Mutating a nanobody against a bacterial DUF4174 protein

A phenylalanine on one helix is the only aromatic residue at this site on the target, a bacterial DUF4174 domain-containing protein. Leucines and arginines accompany it, and the rest of the site includes strands with small side chains and loops rich in aspartate. The binder was a 113-residue nanobody. Every structure and outcome here came from computer prediction, with nothing measured at the bench.

Target sequence: MKAILILLLATLAFTAHATDNPLQAELWKTRPLILLADDADDPLLVRVREALAQPANREAFAERDMVLYTVVGRAGQRNDQPLDPIATRRLLLALDAGNRRPQLILLGKDGGKKIQQGADADLRVIFAAIDRMPMRQGE

Starting nanobody: DVQLQASGGGSVQAGGSLRLSCVASQNISSFLFMGWYRQVPGSQRERVALIDPFKITYAGSVEGRFTISRDNAKNSIYLQMNNLKPEDSAVYYCRALSFLDYWGQGTQVTVSS

A model of the two together, with the target as the first chain:
């Protein structure tokens, strides 16, 4: 009884680190919005975070099952939670986004790239695009 | 909601030193990026120092004179400012970057000739 419980806790910790790509845990659950930049002061990062500072936009973001991934240089983050460097690298490899920065990428719940844009991306356009998706309309 | 309280500003003669402190209302270990920025009235806020898990970045004008440090146990970051110059006079703001951008209220630094 106790040994089985300890093993389950250990396997959950290892599977969280042993999985190749942190986006696997998002499949069929969320619509990841991924920002890639070289600098913490990149205008794309600033603009998206300023939009999300507005409560109505945070509510709209959450209501669409969105999560925010940011990668600045090699430092990755999911919402308020840092990613370790290995998980960040595996995320970047799985995205296969190329080397251009800044970028904005929207994934669907199926893990497919739905939007891939550069520096002039806009959160409200992202919301409108999600609202036209078949899976969103069935929700 | 994250609150940042900057302090330690003041007036000093050129060549002097000051140490700025910024205390966060919550555990700072979750912030990948923390830093110090400064603003002179009528200008945009400019980066002075930024710390992340891989590196520390300084503005060229302060490199070798200023040192940012981070103390997770005290939920604080610091800016040690040595060999101060009149052009360092500004309001200094601390920043913490997470899901949102969080800014302190600022502390005035005035360096006289």
């Amino acid at each position: 009884m106790k040994a089985i419980l300890i093993l389950l806790l250990a396997t959950l910790a290892f599977t969280a680190h042993a999985t190749d790509n942190p986006l696997q845990a998002e499949l069929w659950k969320t619509r990841p919005l991924i920002l890639l930049a070289d600098d913490a002061d990149d205008p794309l990062l600033v603009r998206v975070r300023e939009a999300l500072a507005q409560p109505a936009n945070r509510e709209a973001f959450a209501e669409r099952d969105m999560v925010l991934y940011t990668v600045v240089g090699r430092a990755g983050q999911r919402n308020d939670q840092p990613l370790d460097p290995i998980a960040t690298r595996r995320l970047l490899l799985a995205l296969d986004a190329g080397n251009r920065r800044p970028q904005l990428i929207l994934l669907g719940k199926d893990g497919g790239k739905k939007i891939q844009q550069g520096a002039d991306a806009d959160l409200r356009v992202i919301f409108a695009a999600i609202d036209r998706m078949p899976m969103r309309q069935g929700e | 909601d994250v609150q940042l309280q900057a302090s330690g500003g003041g007036s000093v003669q050129a060549g002097g030193s000051l140490r700025l402190s910024c205390v966060a209302s919550q555990n700072i270990s979750s912030f990948l990026f923390m830093g110090w920025y400064r603003q002179v009235p009528g200008s945009q806020r400019e980066r002075v120092a930024l710390i992340d898990p891989f590196k520390i970045t300084y503005a060229g004008s302060v490199e070798g004179r200023f040192t940012i440090s981070r103390d997770n146990a005290k939920n604080s970051i610091y800016l040690q400012m040595n060999n101060l110059k009149p052009e360092d006079s500004a309001v200094y703001y601390c920043r913490a970057l997470s899901f949102l951008d969080y800014w302190g209220q600022g502390t005035q630094v005035t360096v006289s000739s």

Numbering runs sequentially along each chain rather than following an antibody scheme. In the starting model, the nanobody's CDR3 placed F99 against the target's F61 and nearby residues, while CDR1 and CDR2 covered the area around target A75. The nanobody's Y37, R47 and R95 met the target's acidic loop at D39 to D41. All mutations were in the nanobody, and each mutant was compared with the parent sequence, meaning the best design up to that point.

Mutant 1. L32A with P53R was predicted to be very harmful. In the parent, L32 in CDR1 lay against target A75, Q77 and P82, while P53 in CDR2 had no consistent contact. The mutant could not be placed on the target with confidence. Alanine may have left too little nonpolar surface, or losing the rigid proline may have unsettled CDR2, but the pair did not separate these possibilities.

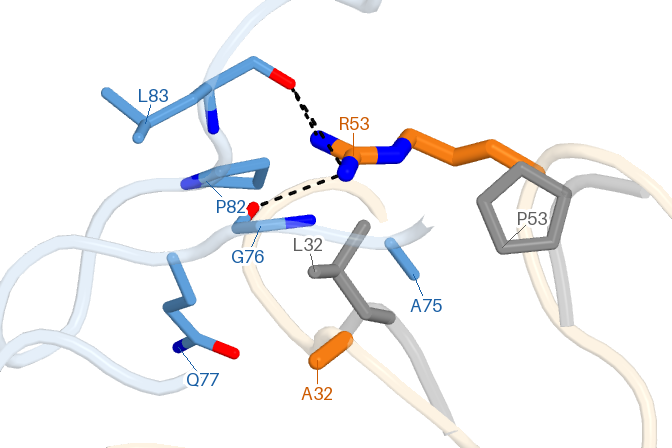
L32A and P53R near target A75, Q77 and P82, with old side chains in gray, new ones in orange and target residues in blue. Each close-up shows one of several predicted models, with close polar atoms joined by dashes; a bond that most other predictions lack is treated as absent in the text.

Mutant 2. R95Y with L100I ranked far worse. Both positions are in CDR3, where R95 had formed a salt bridge with target D41 and a hydrogen bond to the backbone of A40, and L100 had rested on target L52 and A53. No reliable binding mode emerged. Tyrosine cannot supply arginine's charge, and isoleucine branches closer to the backbone than leucine, so either could have contributed.

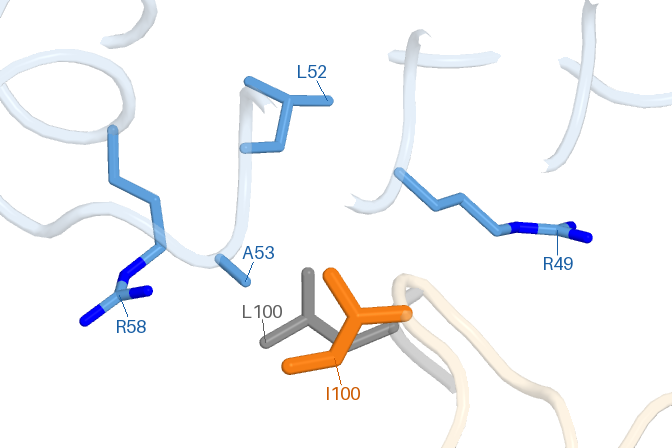
L100I near target R49, L52, A53 and R58, with the mutant laid onto the parent's pose.

Mutant 3. Predicted binding was improved by L32V with F54Y. The smaller V32 kept target Q77 and P82 but gave up A75. In CDR2, Y54 retained phenylalanine's contacts with target R74, A75 and P85 and added a hydrogen bond to the R74 backbone. That bond was a plausible benefit, although neither mutation could be credited alone. This became the parent sequence.

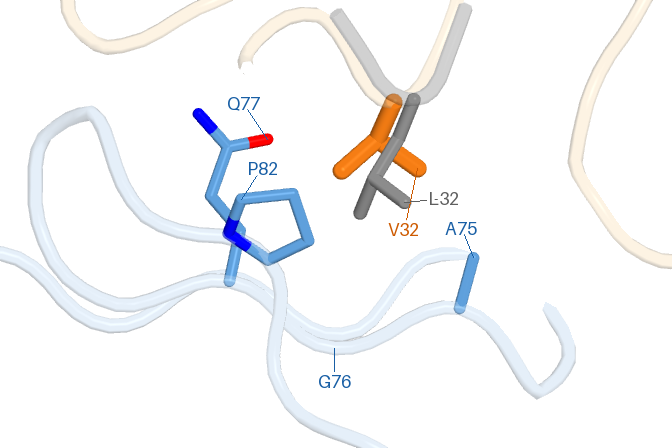
L32V beside target A75, G76, Q77 and P82.

Mutant 4. The combination of Y54F and F99L was predicted to bind worse. Position 54 kept its ring contacts but lost the hydrogen bond to target R74. F99 had reached target L52, R58, F61, L68 and N79, with a backbone hydrogen bond to D80, whereas leucine held only L68 and N79. It probably underfilled this largely hydrophobic pocket, though the two losses came together.

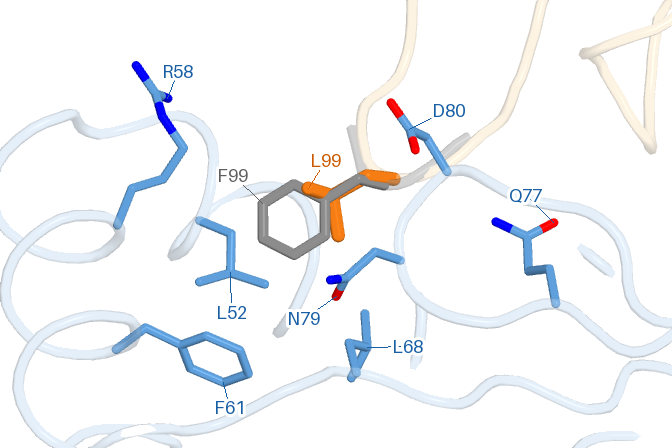
F99L among target L52, R58, F61, L68 and N79.

Mutant 5. Y54D alone was predicted to diminish binding sharply. Aspartate gained a salt bridge with target R74 but gave up the backbone hydrogen bond and the ring's contacts with R74, A75 and P85. Pairing opposite charges looks attractive, yet an exposed salt bridge competes with water and often contributes little. The inference was that this patch preferred a broad ring.

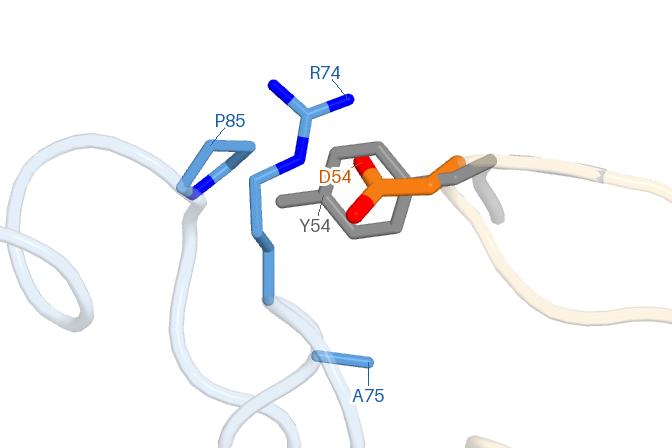
Y54D beside target R74, A75 and P85.

Mutant 6. S30G with F99Y ranked much worse. Position 30 in CDR1 only grazed target Q77, D80 and P82 as either residue. Y99 kept target L52, L68, N79 and the backbone bond to D80 but lost R58 and F61, while the nanobody's L97 picked up target A40. The added hydroxyl may have suited the pocket poorly, although glycine could also have loosened CDR1.

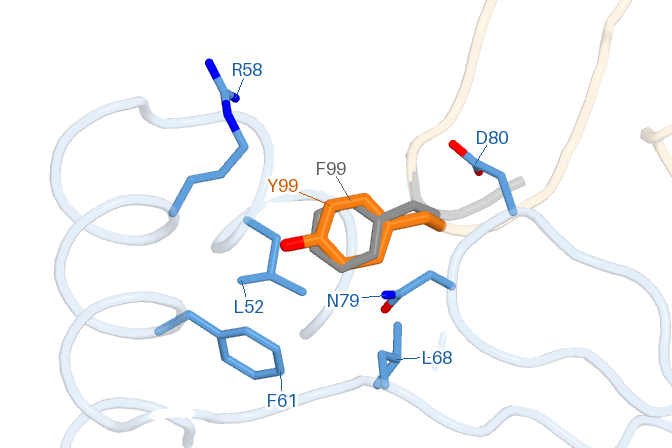
F99Y among target L52, R58, F61, L68 and N79.

Mutant 7. F33T with S98G was predicted to be helpful. F33 in CDR1 had covered target A40, V72 and A75, while threonine merely brushed A75 and Q77. In CDR3, S98 had hydrogen-bonded to target D80, and G98 instead bonded through its backbone to target R49. The nanobody's V32 and D52 gained contact with target A75, and its L97 moved from target R49 to A40. Smaller side chains may have let the loops settle differently, but which mutation helped was unresolved. Both were carried into the new parent sequence.

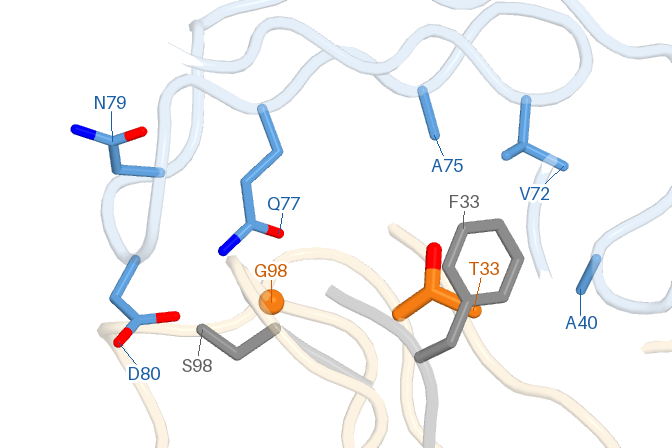
S98G and F33T with target A40, V72, A75, Q77 and D80.

Mutant 8. With F31R and R95Y, predicted binding was greatly reduced. Position 31 in CDR1 exchanged target D80 for P82 and D84. Y95 hardly reached target A40 and lost the salt bridge with D41, and the nanobody's Y37 lost its hydrogen bond to D41 too. Removing the positive charge near target R49 did not make up for this, nor did new contacts such as a bond from nanobody K55 to the target's D38 backbone. Both mutants containing R95Y had fared badly, suggesting that the acidic loop favored arginine, though each carried another mutation.

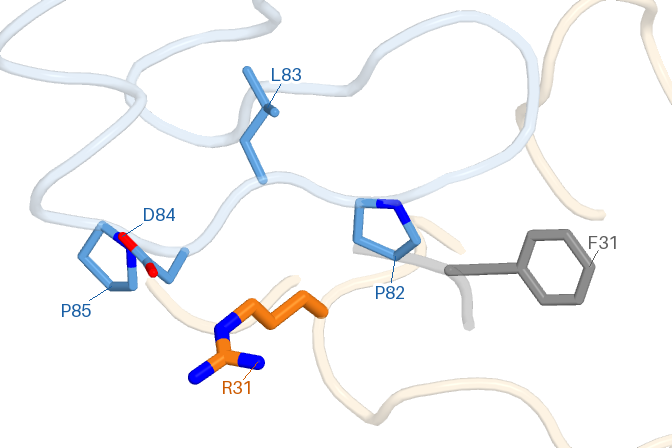
F31R near target P82, L83, D84 and P85, with the parent laid onto the mutant's pose.

Mutant 9. Y54F with D101E left predicted binding essentially unchanged. F54 again kept the ring contacts without the bond to target R74. In CDR3, E101 still touched target R49 but lacked the salt bridge that aspartate had made, and the nanobody's R95 lost its bond to the target's A40 backbone. Unless the mutations offset each other, the tyrosine hydroxyl mattered little here, which made F99L the likelier problem in mutant 4. The parent was retained.

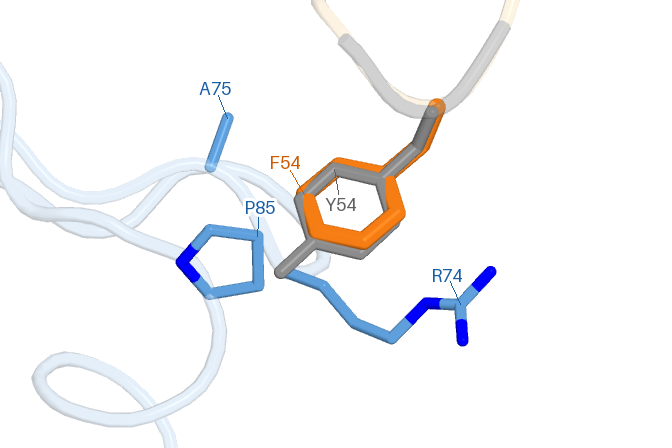
Y54F against target R74, A75 and P85.

Mutant 10. The nanobody's D52L mutation was predicted to be strongly harmful. This CDR2 aspartate had touched target A75, whereas leucine made only glancing contact with target V72, and nearby Y54 lost its bond to target R74. Those modest changes did not explain so large a drop. Aspartate may have helped shape CDR2, so a more hydrophobic residue was no automatic gain.

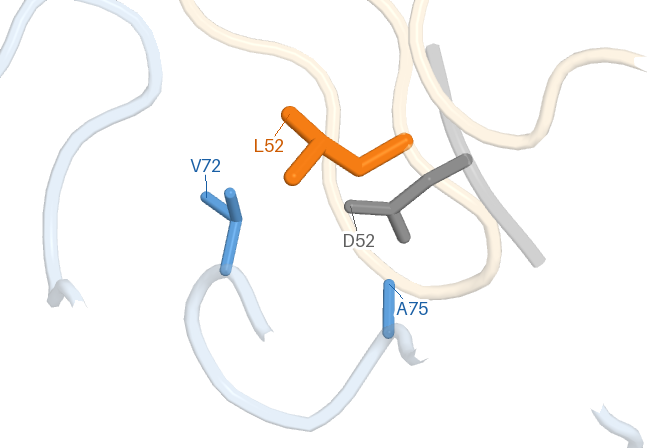
D52L near target V72 and A75.

Mutant 11. F99Y with D101Q was predicted to bind far worse. Y99 kept most of the pocket and its backbone bonds to target N79 and D80, but again lost F61. Neutral Q101 touched target R49 without a salt bridge, and the nanobody's R95 and Y102 lost their hydrogen bonds to target A40 and D80, respectively. Since mutant 9 had tolerated losing that salt bridge, suspicion fell on the tyrosine, although removing the charge at 101 could also have mattered.

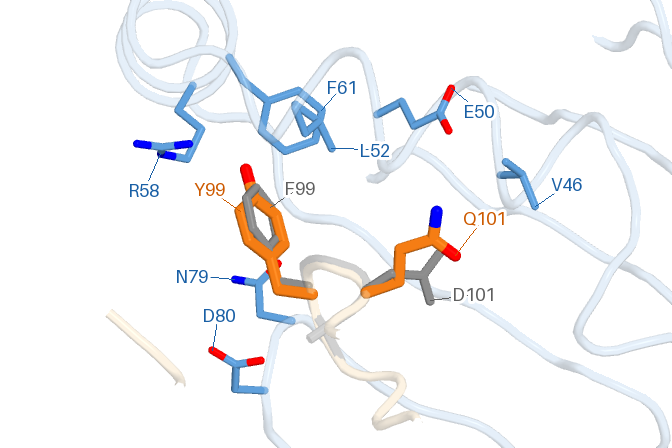
F99Y and D101Q with target E50, L52, R58, F61, N79 and D80.

Mutant 12. Y102K on its own ranked far below the parent. At the end of CDR3, Y102 had leaned against target D80 and hydrogen-bonded to it. Lysine might seem a natural partner for aspartate, but the model found no convincing arrangement for the complex. The ring may have positioned the hydrogen bond or supported CDR3 in a way that a flexible chain could not.

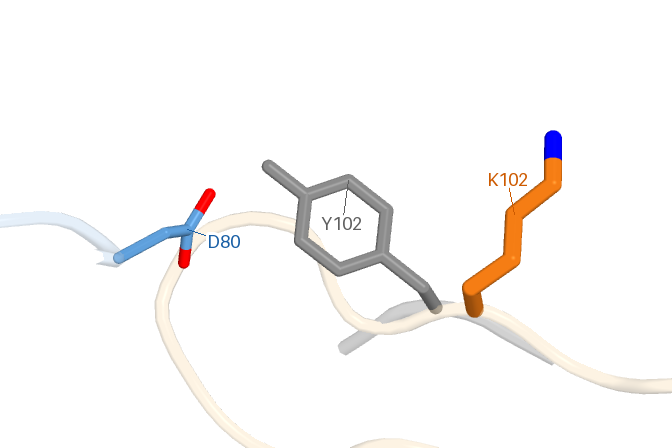
Y102K near target D80.

Mutant 13. T33W was predicted to boost binding. Where threonine had only skimmed the target, tryptophan spread across T70, V72, A75, G76 and Q77. Small side chains and a glycine leave strands accessible to a large flat ring, which probably explained the gain. The nanobody's L97 also regained target R49. These changes apparently outweighed its V32 and D52 losing target A75 and its Y54 losing the bond to R74. The result also suggested that small size had not itself been the virtue of T33 in mutant 7. W33 entered the parent sequence.

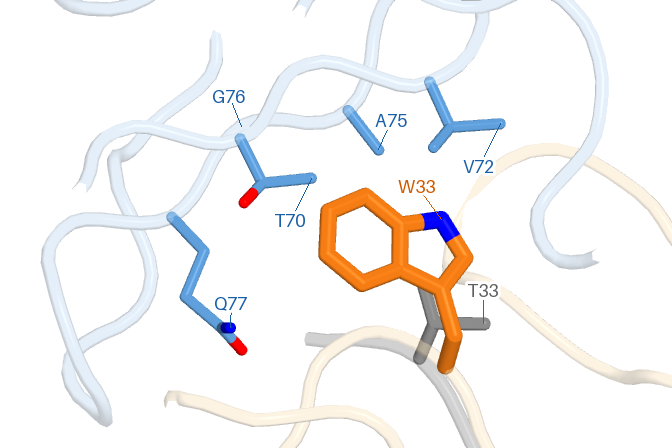
T33W against target T70, V72, A75, G76 and Q77.

Mutant 14. Predicted binding was heavily reduced by F31S with Y102R. F31 had been only loosely in touch with target Q77, D80 and P82, while Y102 had supplied its hydrogen bond to D80. The mutant had no dependable placement. Arginine at 102 echoed the lysine result, though removing the ring at 31 may have added to the damage.

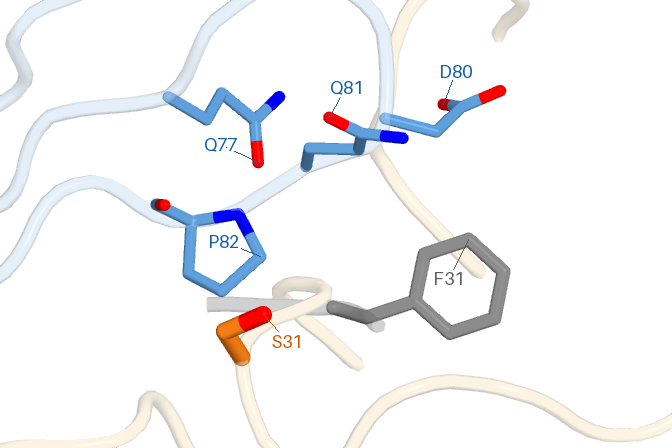
F31S near target Q77, D80, Q81 and P82.

Mutant 15. V32I with Y102G also ranked far worse. V32 had sat against target P82, and Y102 had bonded to target D80, but the mutant's position was too uncertain to assign contacts. Adding one carbon at 32 was mild beside deleting the whole side chain at 102. Given mutant 12, losing the tyrosine was the more likely cause.

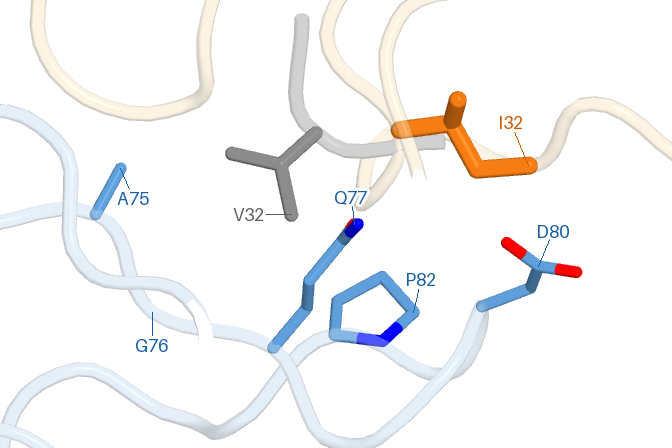
V32I near target A75, Q77, D80 and P82.

Mutant 16. L100P was predicted to be severely harmful. Leucine had covered target L52 and A53, while proline shifted to A53 and R58. The nanobody's F99 lost its backbone bond to target N79, and both R95 and L97 lost their hold on target A40. A bond from F99 to target R58 and a salt bridge from D101 to target R49 did not compensate. Proline's constrained backbone probably distorted CDR3.

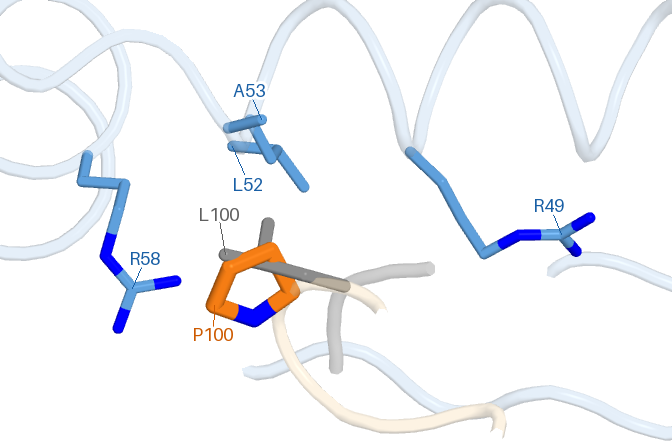
L100P beside target R49, L52, A53 and R58.

Mutant 17. G98I was predicted to diminish binding greatly. Glycine's backbone had bonded to target R49 and Q77, and isoleucine kept only Q77. Next door, F99 lost target R58 and its backbone bond to N79, while W33 lost target G76. Serine and glycine had both been accommodated here, so a bulky branched side chain probably crowded the loop out of position.

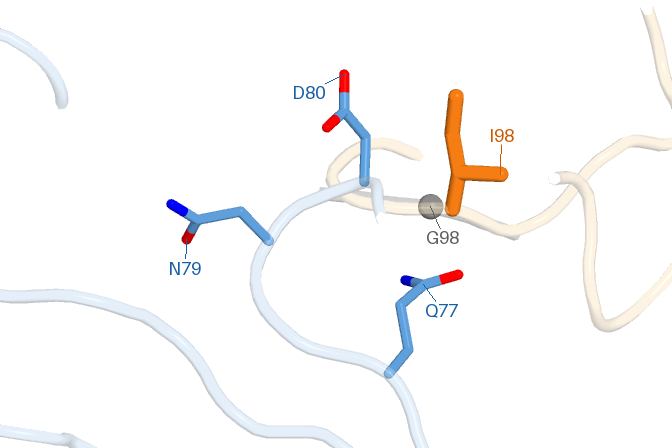
G98I near target Q77, N79 and D80.

The best design overall was mutant 13, which ranked far better than the start and had a confidently modelled interface. Its net mutations were L32V, F33W, F54Y and S98G.

Final nanobody: DVQLQASGGGSVQAGGSLRLSCVASQNISSFVWMGWYRQVPGSQRERVALIDPYKITYAGSVEGRFTISRDNAKNSIYLQMNNLKPEDSAVYYCRALGFLDYWGQGTQVTVSS

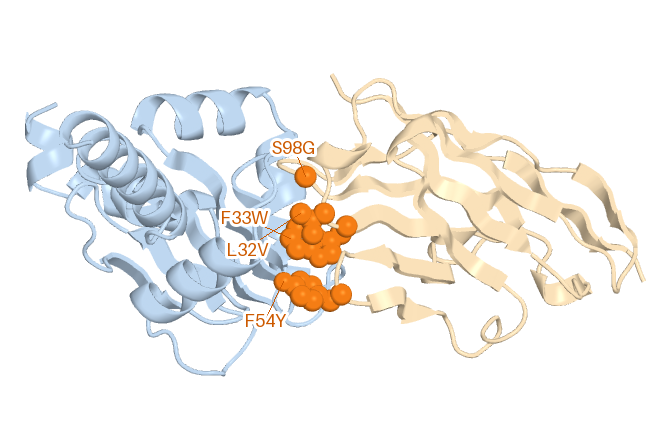
The final complex, with the target in pale blue, the nanobody in pale orange and side chains that differ from the start as orange spheres.

For this target, the predictions favored broad rings on the nonpolar patches: tryptophan at nanobody position 33 over the target's T70 to Q77 strands, an aromatic at 54 against R74, A75 and P85, and phenylalanine at 99 in the pocket containing F61. Around F99, they favored a small residue at 98, leucine at 100 against target L52 and A53, and tyrosine at 102 facing target D80. The best model also kept V32 against target P82, and Y37, R47 and R95 on the acidic loop around target D41.

The clearest things to avoid were bulk at 98, proline at 100, leucine in place of the nanobody's D52, and trading the rings at 54 or 102 for a charge, even one that complemented the target. Replacing R95 or F99 also looked unfavorable, though that evidence came only from paired mutations.